# Fitting a minibinder to a bacterial acetyltransferase

The chemical problem at this site was to cover greasy leucine, valine and methionine side chains while accommodating the charged groups and exposed backbone around them. The target was a bacterial 30S ribosomal protein S5 alanine N-acetyltransferase, and the binder had 64 residues and two helices. All structures and outcomes here were predicted by computer, and none was confirmed by experiment.

Target sequence: MSDKESNSILTGQLVLLRHPIESDRDEFVALRQASREHLEKWEPIMPDADPFGVGCFDREIENHNTEREQRWVIIENTTGKIAGRITLGNIERGPFNNGRFGYWLGSGFEGKGYMFEALTLAVGHAFASRDDGGLGLHRVCANIVPSNERSRALLERVGFVKEGYSEKYLQIRGVYEDHERWAMTAEMMNES

Starting binder: DDDDDDGGESAAERRRRRKWRPQFKKLAKASVKNIIKMLRNGEGSEEQLAALRRYLRWLLKQLQ

Here is the predicted structure of the unmutated complex.
Amino acid sequence: MSDKESNSILTGQLVLLRHPIESDRDEFVALRQASREHLEKWEPIMPDADPFGVGCFDREIENHNTEREQRWVIIENTTGKIAGRITLGNIERGPFNNGRFGYWLGSGFEGKGYMFEALTLAVGHAFASRDDGGLGLHRVCANIVPSNERSRALLERVGFVKEGYSEKYLQIRGVYEDHERWAMTAEMMNES
Amino acid sequence: DDDDDDGGESAAERRRRRKWRPQFKKLAKASVKNIIKMLRNGEGSEEQLAALRRYLRWLLKQLQ
């Protein structure tokens, strides 16, 4: 019954990543609502739900630990507060063994090195073998709007490589935006 | 001079791969310290503590 290969808690110096739990709901919703102004310009169009509305936690708790998707809240170690969220979604097995990251930090938690640490922890977990409690993936990617300088700098710092450009990839605030495609592969774990 | 961009994704990719390992090991050392503290203090449910022990073992392998 317990899926110990997909149960994960990842911790660094500054942050801890864990799957969301129902008691996170009010804090998570409050953080999303407080963060609307700086996050909405990066959020895809949702046809039937406000991604900053009171129901925004429902999908986090429903789909946090499935064969297709992993979702973690980012916890600030010093306070225990939810600082943001990171997902590894679109997990596809068979000959692919790949997934796609999405992430955000809430208002007041930026500029502290939290996402660099969180994404580095999550990449390591993604590539760790299932026998070691990881996801056993071979490749992870992230797609960013070209104007998102902060995210580009983060991906470069962690070690992602830009591999392509996708015209009109995703609808953001009513406009289909171009995206840059960035990726890492498990060979990064090897020396030289 | 003209070859900077012509070095291609392969050269840039290789440079980033060489940079990844030291960064990850530095983070892993901090992670190990905090995980040991959490385990010593019993901070978490039994399921969380079991997950931390698995993660600790993997991290130590990466630091060899």

Each trial modified the running best, initially the starting design, and was compared with it. Substitutions always refer to the binder.

## Trial 1: E47G

E47, in the binder's second helix, hydrogen-bonded to the target's loop residue N7. With glycine there, the design scored level with the running best, which stayed in place. G47 only grazed the target's S6, so the lost bond probably contributed little.

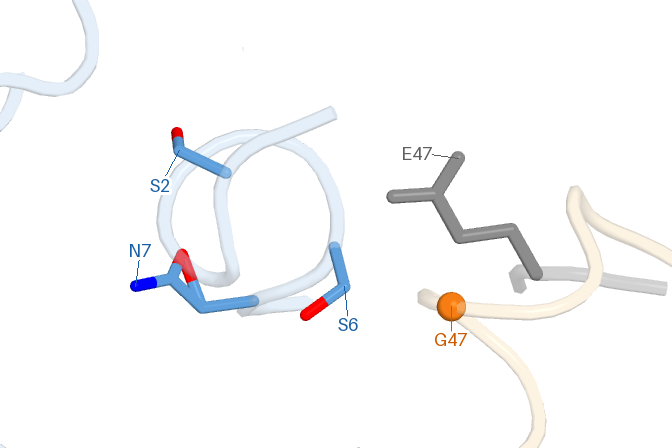
E47G near target S2, S6 and N7, with the old side chain gray, the new one orange and target residues blue. The close-ups each come from a single predicted structure, whose polar contacts are dashed; a bond that most other predictions lack is treated as absent in the text.

## Trial 2: Q23M, K25E, E47R

In the first helix, Q23 lay against target F116 and hydrogen-bonded to the backbone of R157, while K25 had no regular partner. E47 bonded to target N7. The variant came out far behind in the prediction and could not be placed reliably. Methionine cannot reproduce glutamine's hydrogen bond, but either charge reversal might also have hurt.

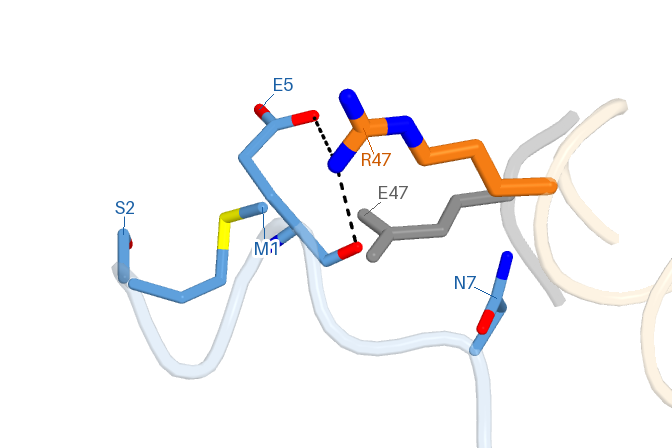
E47R with target M1, S2, E5 and N7.

## Trial 3: Q23N

This substitution shortened the side chain that reached target F116 and R157 by one carbon. The design was predicted to bind more weakly. N23 still met F116 but lost the backbone bond to R157, suggesting that the amide needed glutamine's reach.

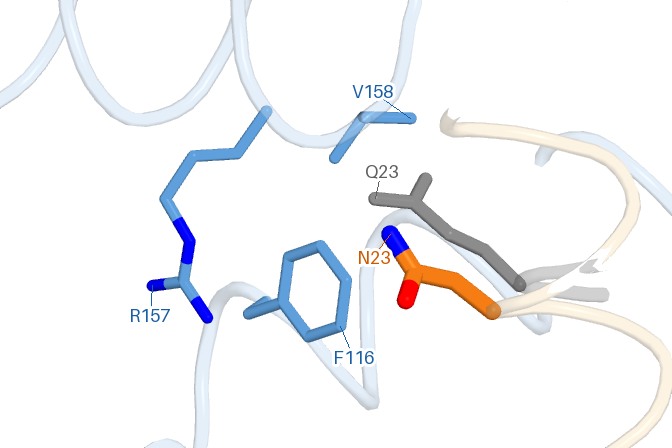
Q23N with target F116, R157 and V158.

## Trial 4: Y55W

Y55, in the second helix, rested on target L10. Tryptophan scored above it, giving a new running best. W55 kept L10, added T11, L121 and H125, and hydrogen-bonded to the T11 backbone. The larger indole probably bridged the target's loop and helix, supplying both nonpolar surface and an NH donor.

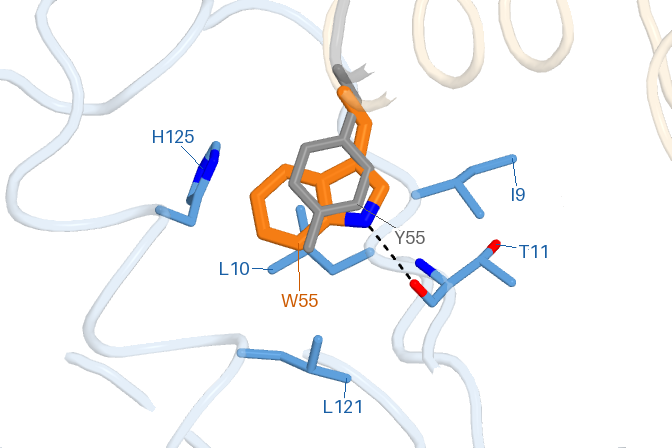
Y55W with target I9, L10, T11, L121 and H125.

## Trial 5: W55A

Alanine replaced the ring spanning target L10, T11, L121 and H125. By the model, this design was far less likely to bind, and no dependable complex emerged. A methyl group presumably could neither fill that space nor supply the hydrogen bond.

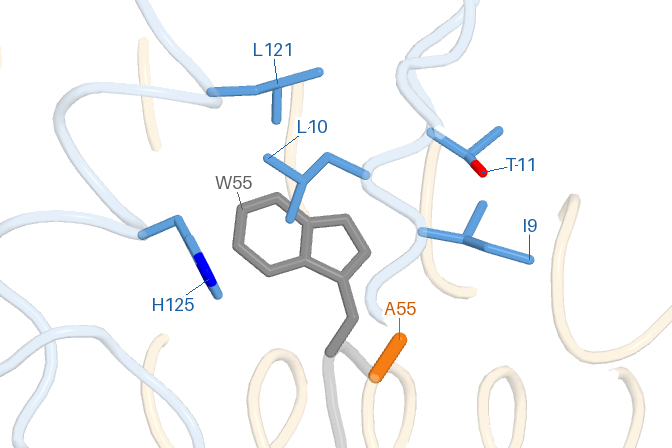
W55A with target I9, L10, T11, L121 and H125.

## Trial 6: A30P, S31A, Q48E, W58F

A30 and S31, in the first helix, touched target Q13 and G12 respectively. In the second, Q48 met target I9, and W58 covered G124, A128, D132 and M189. The combination came out ahead in the prediction and became the running best.

P30, A31 and E48 kept their predecessors' partners. F58 lost M189 in this model, while the binder's F24 gained target G124. The smaller ring may have let the helices settle differently, but no substitution could be credited individually.

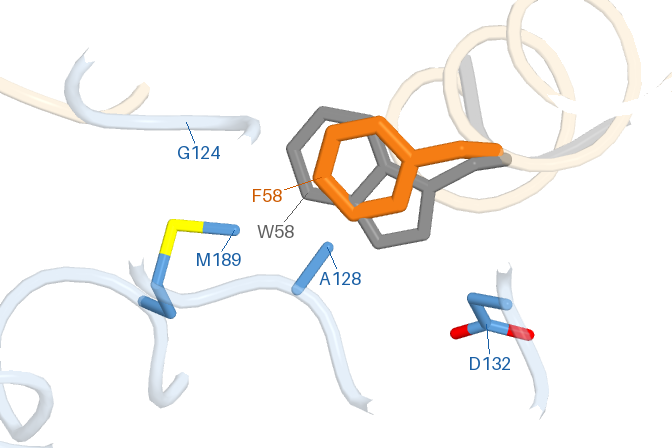
W58F with target G124, A128, D132 and M189.

## Trial 7: R16Q, L27I, L52Y, Q62E

In the first helix, R16 contacted target V161 and M188, and L27 lay across F116, E117 and T120. In the second, L52 met target I9 and Q62 brushed M189. The variant scored far below the running best.

Q16 nevertheless gained backbone hydrogen bonds to target E156 and F160, I27 added L121, and Y52 and E62 kept the old partners. Q16 lost M188 and a few contacts vanished elsewhere, but these changes did not clearly explain so large a drop.

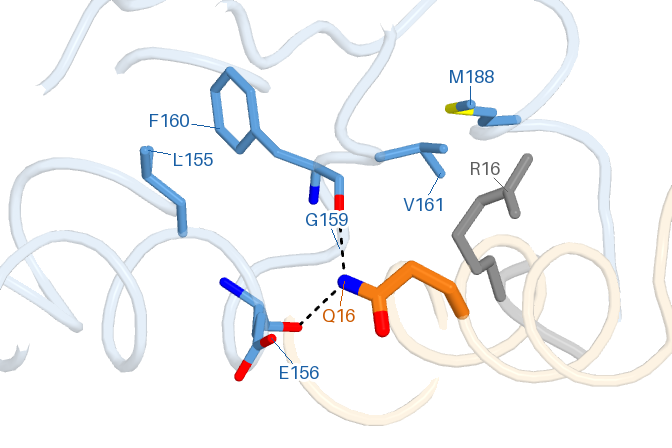
R16Q with target L155, E156, G159, F160, V161 and M188.

## Trial 8: W20N

W20, in the first helix, sat among target T120, V123, M184, M188 and M189. With asparagine, predicted binding was weaker. N20 found no lasting partner, and the binder's R16 and R17 also lost contacts. A small polar amide was probably a poor cover for this methionine-rich patch.

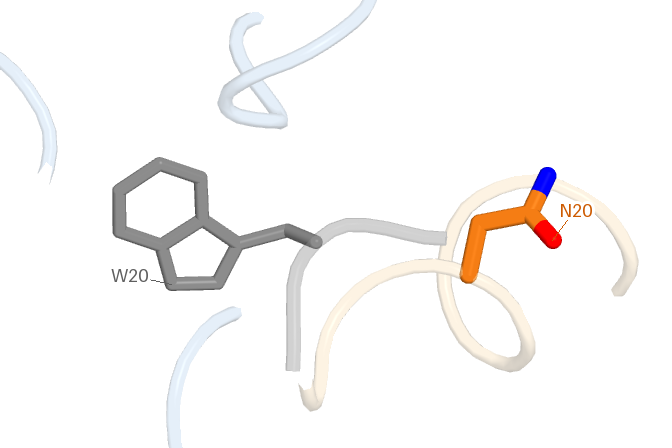
W20N, with the old binder laid onto the new pose and no target residue near enough to draw.

## Trial 9: K19R

K19, in the first helix, hydrogen-bonded to the backbone of target E156 and R157. Arginine left the prediction essentially unchanged and was not kept. R19 made no consistent contact, so those bonds appeared dispensable.

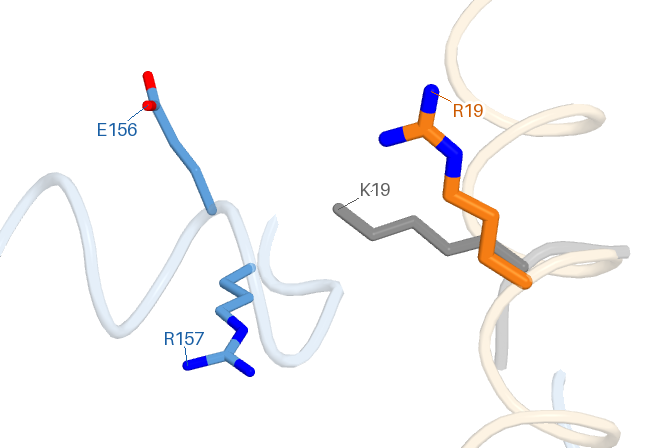
K19R with target E156 and R157.

## Trial 10: R16Q, R17A, Q23A, F58H

R16 touched target V161 and M188, and R17 reached M188, N190 and S192. Q23 met target F116 and bonded to the R157 and V158 backbone, while F58 covered G124, A128 and D132. The model made this variant far less likely to bind.

The binder moved, Q16, A17 and A23 disengaged, and H58 retained only A128. Shortening several side chains together probably removed too much support, though their shares could not be separated.

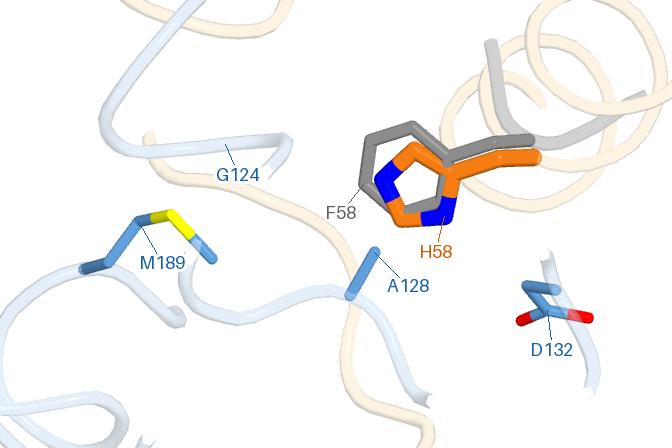
F58H with target G124, A128, D132 and M189.

## Trial 11: W20N, I35A, R54V

W20 occupied the methionine-rich patch, I35 in the first helix touched target T11, and R54 in the second bonded to the N7 backbone. This design came out behind in the prediction.

The binder settled in a different position, with N20 forming a backbone-to-backbone bond to target G159. A35 only skimmed T11, and V54 skimmed D132 and G133. W20N had been unfavorable alone and could have accounted for the decline.

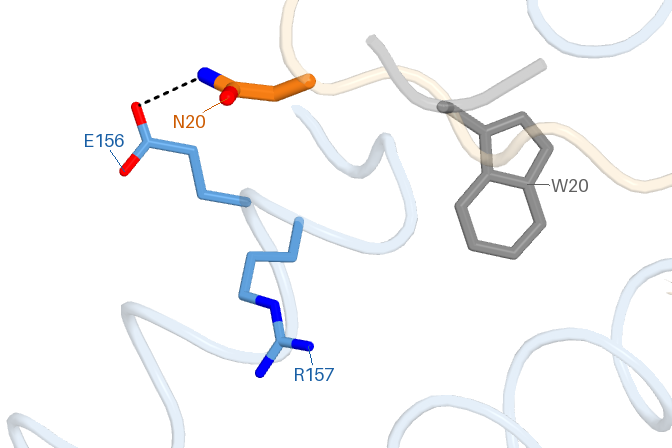
W20N with target E156 and R157, the old binder laid onto the new pose.

## Trial 12: R18K

R18, in the first helix, had no persistent target partner. Lysine scored about the same and was not adopted. It too stayed clear of the target, consistent with a harmless exchange of positive charges outside the interface.

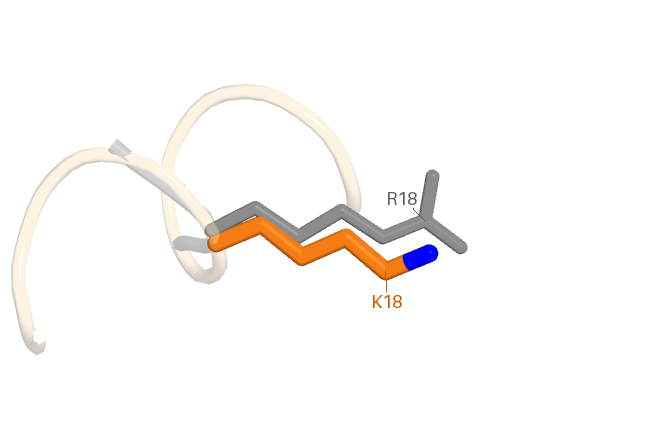
R18K, with no target residue near enough to draw.

## Trial 13: K19R, P22R, R54V

K19 bonded to the backbone of target E156 and R157, and R54 to that of N7. P22, in the first helix, had no regular partner. The variant was predicted to bind more tightly and became the running best.

The contacts offered no explanation: R19 and V54 merely brushed the target, and R22 stayed clear. Replacing proline, which lacks a backbone NH, may have steadied the helix. K19R alone had been neutral, but neither P22R nor R54V was tested alone.

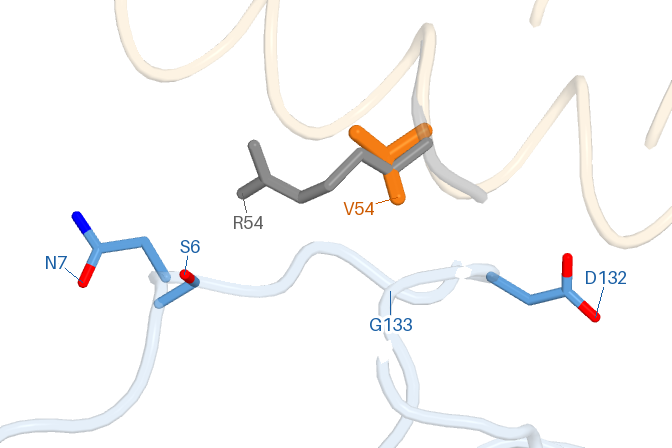
R54V with target S6, N7, D132 and G133.

## Trial 14: E47I

E47 by now only grazed target N7. Isoleucine came out even in the prediction, so glutamate stayed. I47 leaned against N7, but as with glycine, this peripheral position seemed to matter little.

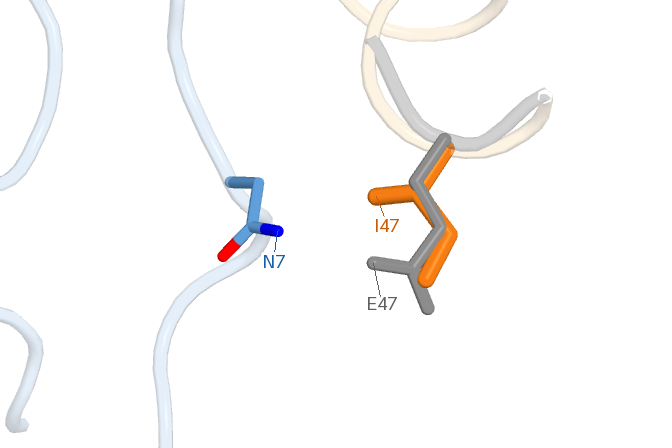
E47I with target N7.

## Trial 15: W20L, L27K, N34H, M38S

Along the first helix, W20 met target V123, G124 and the methionines, while L27 covered F116, E117 and T120. N34 bonded to the target's G12 and Q13 backbone, and M38 brushed T11 and L16. The design scored far below the running best, with no trustworthy placement. Shrinking the tryptophan, burying a charge and disturbing the backbone bonds were all possible causes.

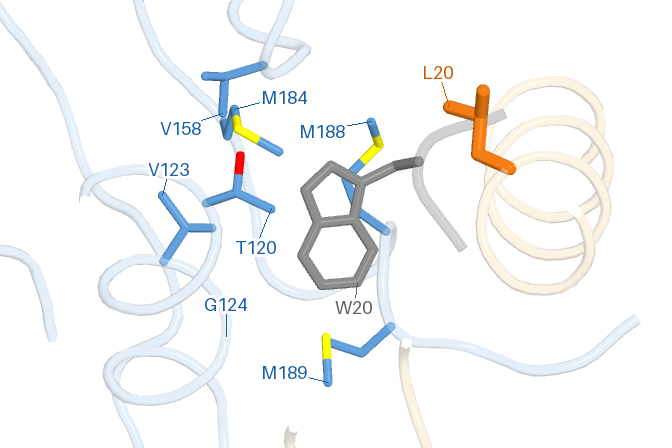
W20L with target T120, V123, G124, V158, M184, M188 and M189, the variant laid onto the earlier design's pose.

## Trial 16: R17N, A31H, A51H, W55Q

R17 reached target M188, N190 and S192. A31 sat against target G12, A51 in the second helix against N7 and I9, and W55 across L10, T11, L121 and H125. Predicted binding was far weaker, and the binder's position was unresolved. Losing the indole was a likely cause, given W55A, although the histidines might also have crowded the loop.

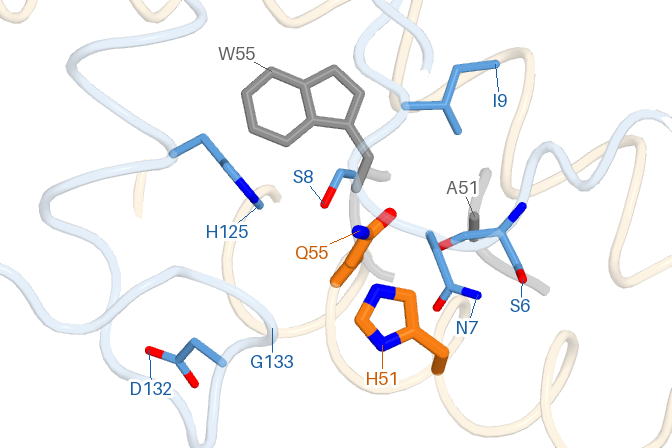
W55Q and A51H with target S6, N7, S8, I9, H125, D132 and G133.

## What the predictions favor

The best design came from trial 13 and carried K19R, P22R, A30P, S31A, Q48E, R54V, Y55W and W58F. It scored far above the start, with a confidently modelled interface.

Final binder: DDDDDDGGESAAERRRRRRWRRQFKKLAKPAVKNIIKMLRNGEGSEEELAALRVWLRFLLKQLQ

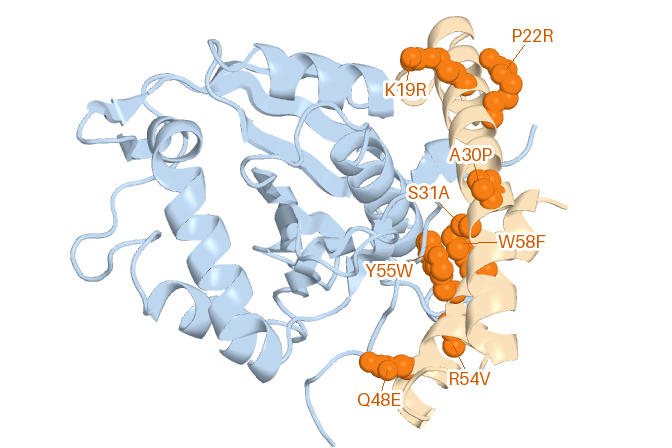
The final complex, with the target pale blue, the binder pale orange and side chains changed from the start as orange spheres.

The predictions favor two large aromatic anchors on the binder: W20 against the target's V123 and methionines, and W55 between target L10, T11, L121 and H125. At binder position 23, they favor glutamine, long enough to hydrogen-bond to the target's R157 backbone. Single substitutions support all three choices.

The evidence is less direct for the binder's nonpolar F24, L27 and F58 along the target helix, its small A31 and A51 beside the loop, and its N34 bonding to the loop backbone. The same holds for binder R16 and R17 near target M188, and for K61's salt bridge to target D132.

Binder positions 18, 19 and 47 tolerated the single changes tried, and an extra contact did not by itself improve a prediction. The changes to avoid, by the model, are shortening Q23 and replacing either anchor with a small or polar side chain.